# Side-chain replacements in a minibinder for a SleB domain protein

The target is a cell wall hydrolase SleB domain-containing protein from Pseudomonadota.

Target sequence: MLMHAVAANDTKQRELTCLAKNVYYEARGEPLEGQFGVAEVTMNRVVDSRYPGTICEVVYQQRWDYLRKRNVGAFSWTEFDMVEEPQGRAWTTAMSVADAAFHGRRTQMLQGAVHYHAEHIQPSWSRGKEPVARIGRHTFYR

Starting binder: MSLAEEVKAAIEEMIKNGTKLLLIEAEATEEEVKEVKKLLSKMMKKIGNDKDRPSYRLGAYEIYKILRDPDGELRIYLKKI

In silico complex, binder last:
């Protein structure tokens, strides 16, 4: 009984850390709404059968890039050895955003979005799609 | 490059660099899907009996799911065991 509670809490903390790291590295310079956008895209993928079923898997999955002819991270920060661990006010904010999104907090303007890109990029997958939101320097799609 | 050649390159790169979880996705014609499956049969060992959920193994690497969307999108899911 106690061992099951400890193991479940450890799993939850690992998942929350993966989500918070994704928010931190993907959106630490974005307005709060943009940070929630990244968190919500991550959580929307977890419940979508086209994606892995855990937060850490969604965050760390690689995809074949037909242009570059290499496997790239779904979130590019995961491809690099980060010299410093997340820290400071940006990390505290990312943890708070991750916790809220993990426990079901959603913004209505995202409408179940599962994709986003930086505003200066037009990925091939976004061609012909209507964005559901533009927040900070990100454009979000269902 | 053909889609089959792309799939081969992706798997080889996964093995070379130790990728733990990989998605390969593309719009694919029926002929392209057949060529991809022919390639996979040549380079990997098919395991299991499920025609709708084929599994392929090469060393420590496994294709554990292949999906085809109604709109023609092929998705191949790989993991390192």
């Amino acid at each position: 009984m106690l061992m099951h509670a400890v193991a479940a809490n450890d799993t939850k903390q690992r998942e929350l850390t993966c989500l918070a790291k994704n928010v931190y590295y993907e959106a630490r310079g974005e307005p709060l709404e943009g940070q929630f956008g990244v968190a919500e895209v991550t959580m929307n993928r977890v419940v979508d059968s086209r994606y892995p079923g855990t937060i850490c898997e969604v965050v760390y999955q690689q995809r074949w890039d037909y242009l570059r002819k290499r496997n790239v991270g779904a979130f590019s920060w995961t491809e690099f050895d980060m010299v410093e661990e997340p820290q400071g006010r940006a990390w505290t904010t990312a943890m708070s955003v991750a916790d809220a999104a993990f426990h079901g907090r959603r913004t209505q303007m995202l409408q179940g979005a599962v994709h986003y890109h930086a505003e200066h990029i037009q990925p091939s997958w976004s061609r012909g799609k209507e964005p559901v939101a533009r927040i900070g320097r990100h454009t979000f799609y269902r | 490059m053909s889609l089959a050649e792309e799939v081969k390159a992706a798997i080889e790169e996964m093995i070379k660099n130790g990728t733990k979880l990989l998605l390969i996705e593309a719009e694919a014609t029926e002929e392209e899907v057949k060529e991809v499956k022919k390639l996979l049969s040549k380079m990997m060992k098919k395991i299991g009996n499920d025609k709708d959920r084929p599994s392929y193994r090469l060393g420590a690497y496994e294709i554990y799911k292949i999906l085809r969307d109604p709109d023609g999108e092929l998705r191949i899911y790989l993991k390192k065991i």

All structures and binding changes here are computed, and none has been checked by measurement.

## The first strand and its neighbors

Candidate 1 makes the replacements A10Y and L23H in the starting binder, our first incumbent. A10, in the first helix, touches the target's W64 and N71. L23, in the first strand, rests against the target's Q61 and R63 and pairs its backbone with Q62 and W64. Does the candidate leave binding intact?

Result: No, predicted binding is severely impaired. No reliable binding pose emerges. Tyrosine may crowd a space suited to alanine, or polar histidine may disturb the strand pairing.

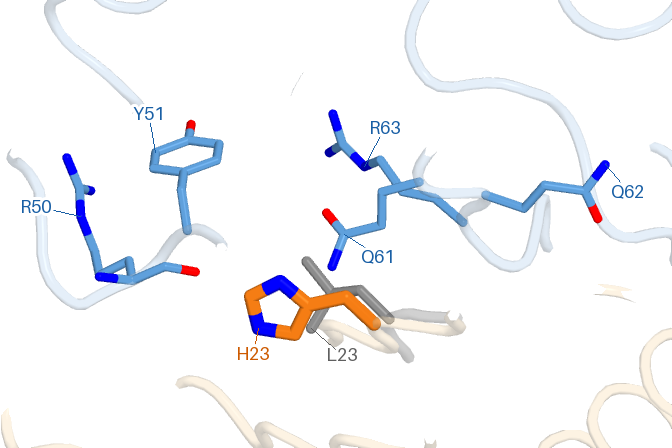
L23H overlaid on the incumbent's pose near R50, Y51 and Q61 to R63, with the old side chain gray, the new one orange and target residues blue. Only one of the repeated predictions is pictured each time, with dashes for its possible hydrogen bonds; only those that persist from model to model count as bonds in the text.

Candidate 2 combines A10S with L22D. L22 lies against the target's Q62, R63 and N71. Is this binder stickier?

Result: No, it is predicted to be far less sticky. Its position on the target is uncertain. Burying a charged aspartate in place of leucine would be costly, though serine may contribute.

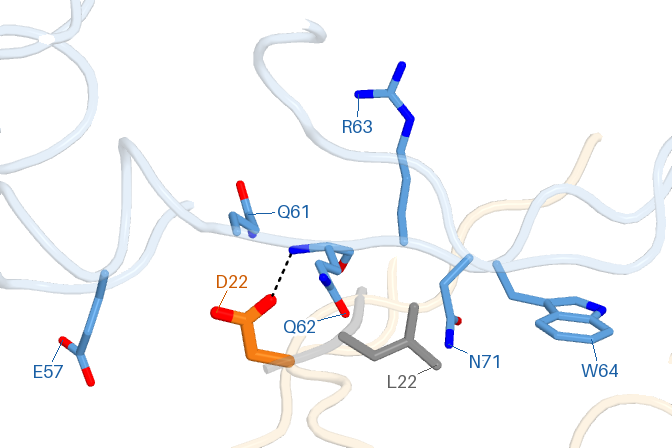
L22D with the target's Q62, R63, W64 and N71.

Candidate 3 carries L21A and R75H. L21 touches the target's P52, E57 and Q61 and pairs its backbone with Q62. R75, in the fourth strand, meets the target's like-charged R50. Is this a poorer binder than the incumbent?

Result: Yes, much poorer in the prediction. A21 keeps Q61 and the backbone pairing but loses P52 and E57. H75 makes no steady contact, while the binder's K65 settles against the target's S49. Lost packing probably outweighs any relief from charge repulsion.

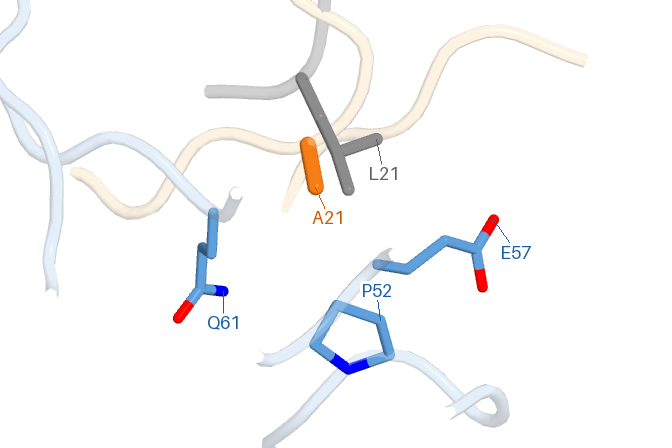
L21A with the target's P52, E57 and Q61.

Candidate 4 joins T19E to L21T. T19, in a loop, touches and hydrogen-bonds to the target's Q62. Is affinity likely to rise or fall?

Result: It is predicted to fall sharply. E19 touches Q62 and hydrogen-bonds to the target's N71, while the binder's E13 loses its bonds to N71. T21 retains only the backbone pairing. Threonine seems too short here, and the new glutamate may compete with E13.

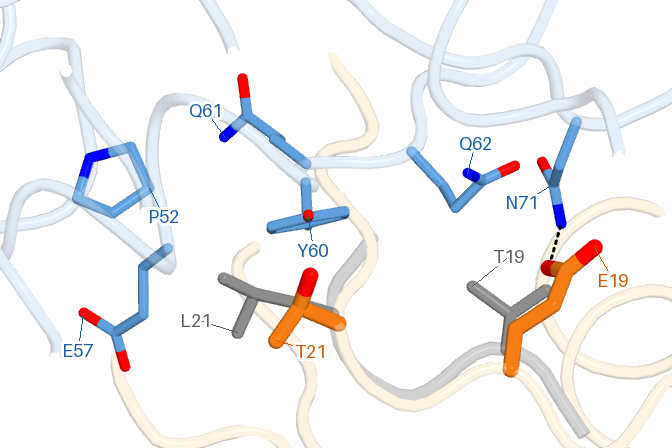
L21T and T19E with the target's P52, E57, Q61, Q62 and N71.

Candidate 5 pairs T19E with L22A, trimming the leucine that covers the target's Q62, R63 and N71. Does binding stay intact?

Result: No, modelled binding suffers greatly. The binder has no dependable placement. Alanine could leave a cavity, but T19E may share the blame.

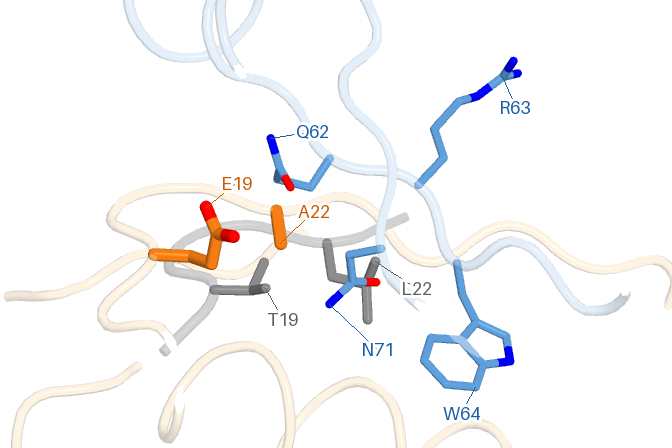
L22A and T19E with the target's Q62, R63, W64 and N71.

Candidate 6 introduces L3V and E25L. Helical L3 touches the target's Y66. E25, in the first strand, forms a salt bridge with the target's R63 and a backbone hydrogen bond to Y66. Do these replacements make the binder stickier?

Result: No, it is expected to be much less sticky. V3 has no steady contact, and L25 merely grazes R63. Losing both holds on Y66 along with the salt bridge may loosen this end of the interface.

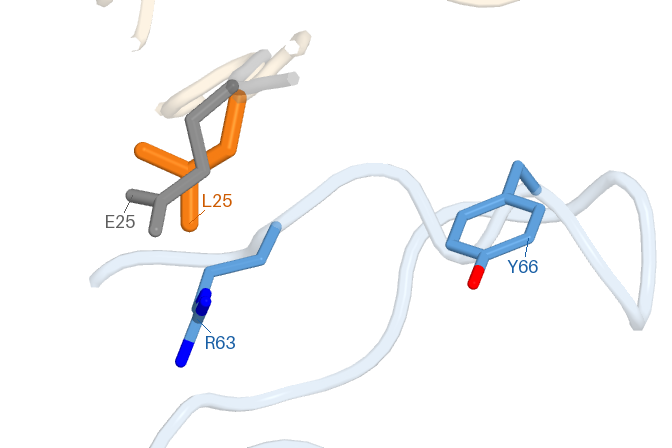
E25L with the target's R63 and Y66.

Candidate 7 has I24E and K65R. I24 rests on the target's W64, and K65, in the third strand, brushes its S49. Is this a poorer binder?

Result: Yes, far poorer by prediction. No convincing complex forms in the model. Placing a charge against tryptophan looks more disruptive than exchanging two basic residues, although neither is tested alone.

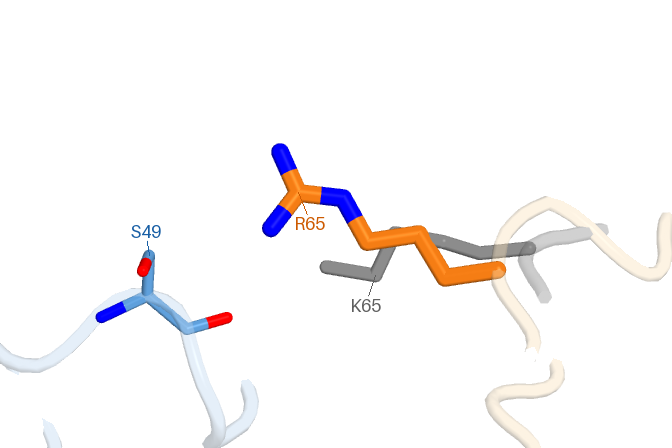
K65R overlaid on the incumbent's pose beside the target's S49.

Candidate 8 combines E6D with L22W at the leucine facing the target's Q62, R63 and N71. Helical E6 hydrogen-bonds to the target's W64, touches Y66 and forms a salt bridge with K69. Should affinity rise or fall?

Result: A large fall is predicted. The pose is unresolved. Tryptophan may overfill the space at 22, and the shorter aspartate may miss E6's partners.

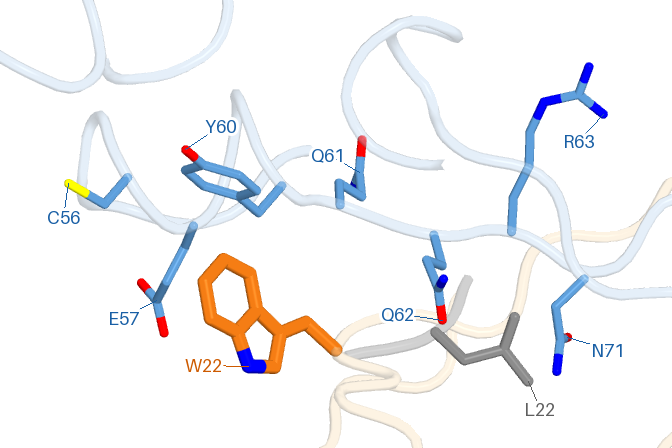
L22W with the target's Q61, Q62, R63 and N71.

## The helix and strand around the target's W64

Candidate 9 makes E13D and L23V. Helical E13 touches the target's R70 and N71, hydrogen-bonding to N71's backbone and side chain. L23 pairs with the target's Q62 and W64. Is binding left intact?

Result: Yes, and predicted binding improves. D13 keeps those contacts and adds W64. V23 now touches the target's P52 instead of Q61 and R63, retaining only the Q62 pairing. The shorter acid may fit more snugly, and valine suits strands, but the credit cannot be divided. This becomes the incumbent, carrying both replacements forward.

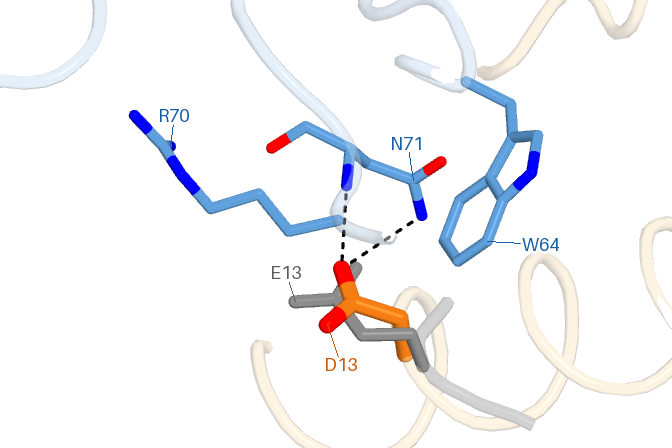
E13D with the target's W64, R70 and N71.

Candidate 10 brings L3F and E25W. In the new incumbent, L3 only brushes the target's Y66, and E25 holds Y66 through its backbone, without the earlier salt bridge. Is the candidate stickier?

Result: No, it is modelled as less sticky. F3 still just brushes Y66 and W25 keeps the backbone bond, so the contacts do not explain the decline.

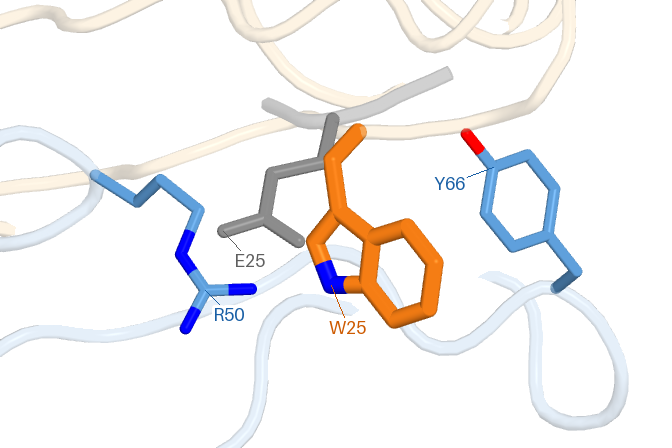
E25W with the target's R50 and Y66.

Candidate 11 couples L3F with V23Y. V23 sits against the target's P52 and pairs with Q62. Is this a poorer binder than the incumbent?

Result: Yes, it is predicted to be much poorer. It finds no trustworthy pose. As with histidine earlier, a ring at 23 may obstruct the pairing strands, though both cases include another replacement.

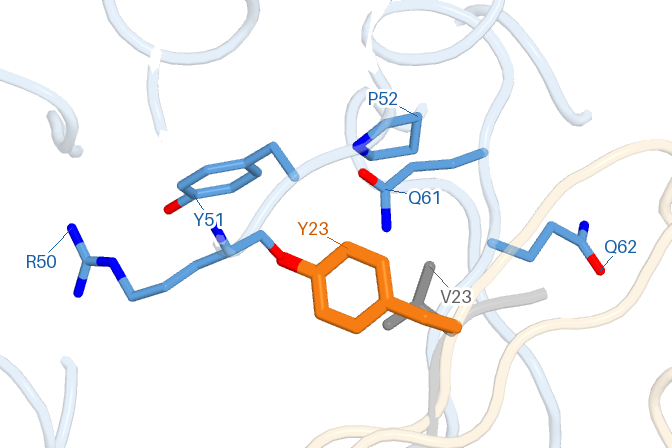
V23Y overlaid on the incumbent's pose near the target's R50, Y51, P52, Q61 and Q62.

Candidate 12 combines L3F with D13T. D13 touches the target's W64, R70 and N71 and hydrogen-bonds to N71. Is affinity likely to be gained or lost?

Result: A large loss is expected. F3 again grazes the target's Y66, and T13 keeps only W64. The binder's A10 loses its bond to N71, and its E6 stops packing against the target's K69. Threonine apparently cannot sustain the carboxylate's bonding network.

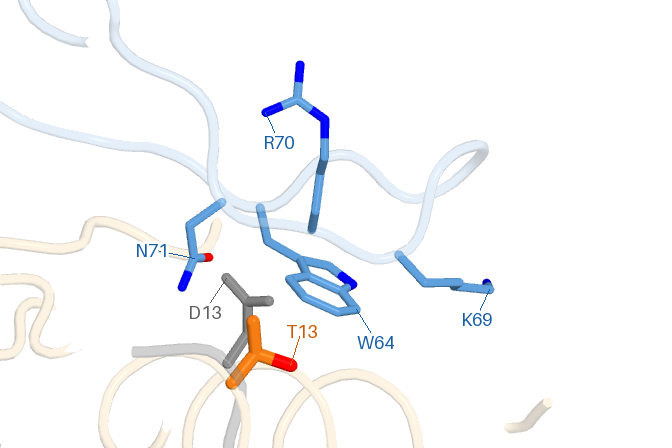
D13T with the target's W64, K69, R70 and N71.

Candidate 13 carries E6T and M14A. E6 engages the target's W64, Y66 and K69, while helical M14 scarcely reaches N71. Does binding stay intact?

Result: Yes, predicted binding is essentially untouched. T6 rests on W64 and Y66 without the hydrogen bond or salt bridge, A14 still grazes N71, and the binder's D13 loses W64. Packing at 6 may be enough. The incumbent stays.

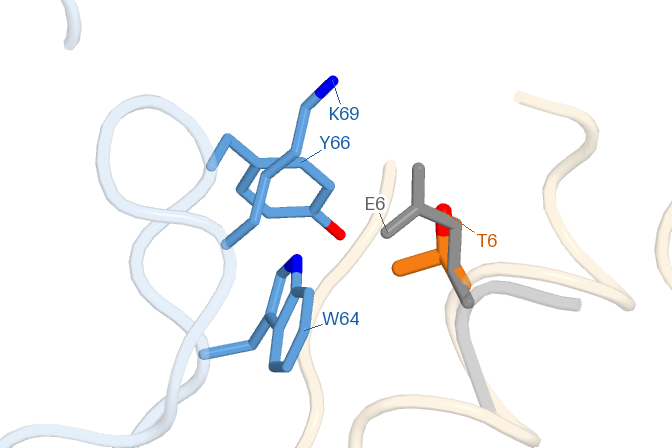
E6T with the target's W64, Y66 and K69.

## The strands facing the target's S49 to P52 loop

Candidate 14 makes L21M and Y77D. L21 covers the target's P52, E57 and Q61. Y77, in the fourth strand, hydrogen-bonds to the backbone of the target's S49 and R50. Is this binder stickier?

Result: No, it is predicted to be less sticky. M21 preserves leucine's contacts, but D77 only grazes Q61. The binder's V23 and I24 gain contacts around the target's R63 and W64, while D13 loses W64 and R75 no longer sets its charge near R50. Losing the ring at 77 seems the likelier cause.

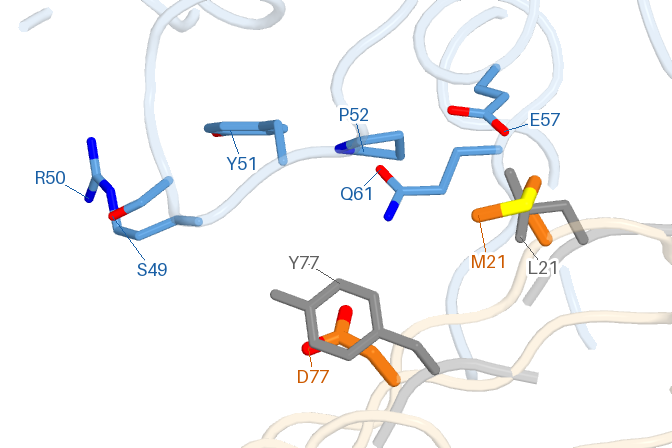
L21M and Y77D with the target's S49, R50, P52, E57 and Q61.

Candidate 15 combines A9S with Y77F. Helical A9 touches the target's W64, and Y77 bonds to the backbone of its S49 and R50. Is this a poorer binder?

Result: No, it is predicted to be a better one. S9 keeps W64. F77 trades the hydrogen bonds for packing against the target's R50 and Y51, and the binder's L67 also meets R50. Removing the hydroxyl may let the ring settle closer, though serine could also help. Both replacements pass into the new incumbent.

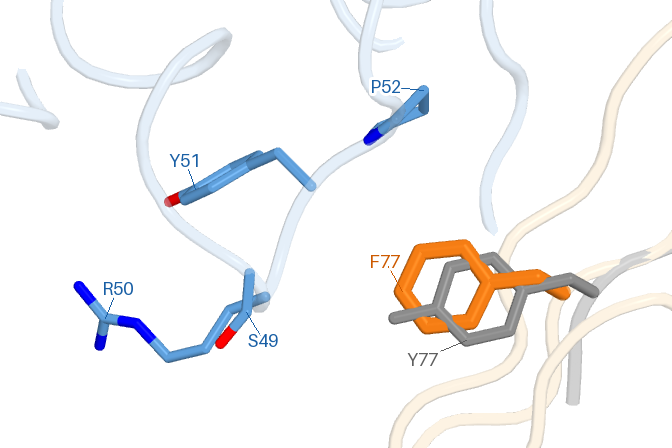
Y77F with the target's S49, R50, Y51 and P52.

Candidate 16 has L22A and K65M. L22 still lies against the target's Q62, R63 and N71, and K65 now hydrogen-bonds to the backbone of its S49. Will affinity rise or fall?

Result: It is predicted to fall steeply. The binder shifts, and A22 and M65 make only glancing contacts. Its D13, V23 and F77 lose packing against the target's N71, P52 and Y51, respectively. L22 plausibly seats the binder, although methionine also forfeits lysine's bond.

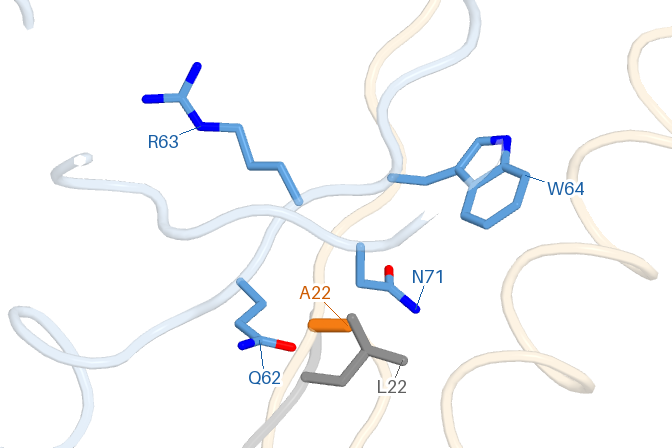
L22A with the target's Q62, R63, W64 and N71.

## The start of the first helix

Candidate 17 introduces L3I and E6H. L3 brushes the target's Y66, while E6 bonds to W64, touches Y66 and forms a salt bridge with K69. Is binding left intact?

Result: Yes, modelled binding is about the same. I3 has no steady contact. H6 keeps the W64 bond and lies against W64 and Y66, while the binder's D13 loses W64. The salt bridge again appears dispensable. The incumbent stays.

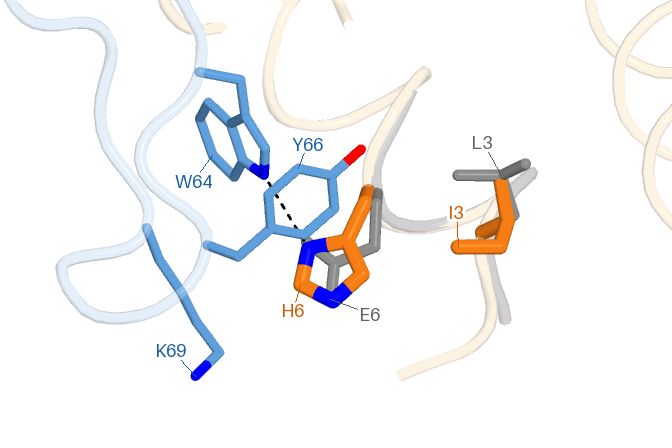
E6H and L3I with the target's W64, Y66 and K69.

## What the target wants from a binder

The best design overall is candidate 15, carrying A9S, E13D, L23V and Y77F: MSLAEEVKSAIEDMIKNGTKLLVIEAEATEEEVKEVKKLLSKMMKKIGNDKDRPSYRLGAYEIYKILRDPDGELRIFLKKI

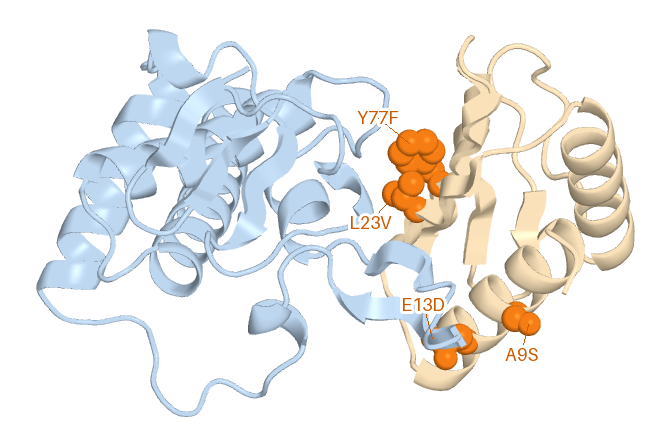
The final complex, with the target pale blue, the binder pale orange and side chains that differ from the start as orange spheres.

Since replacements came in pairs, individual preferences are inferences. The predictions favor a binder strand paired with the target's Q62, with a long aliphatic side chain at 21 over P52, E57 and Q61, leucine at 22 and compact valine at 23. In the binder's helix, they favor small residues at 9 and 10 against the target's W64 and an acid at 13, preferably aspartate, bonded to N71. Position 6 accepts glutamate, threonine or histidine. At 77, they favor phenylalanine against the target's R50 and Y51.

The predictions argue against shortening binder position 21, shrinking or enlarging 22, placing rings at 10 or 23, and putting acids at 19, 22, 24 or 77. Aromatic bulk at 3 or 25 brings no predicted benefit.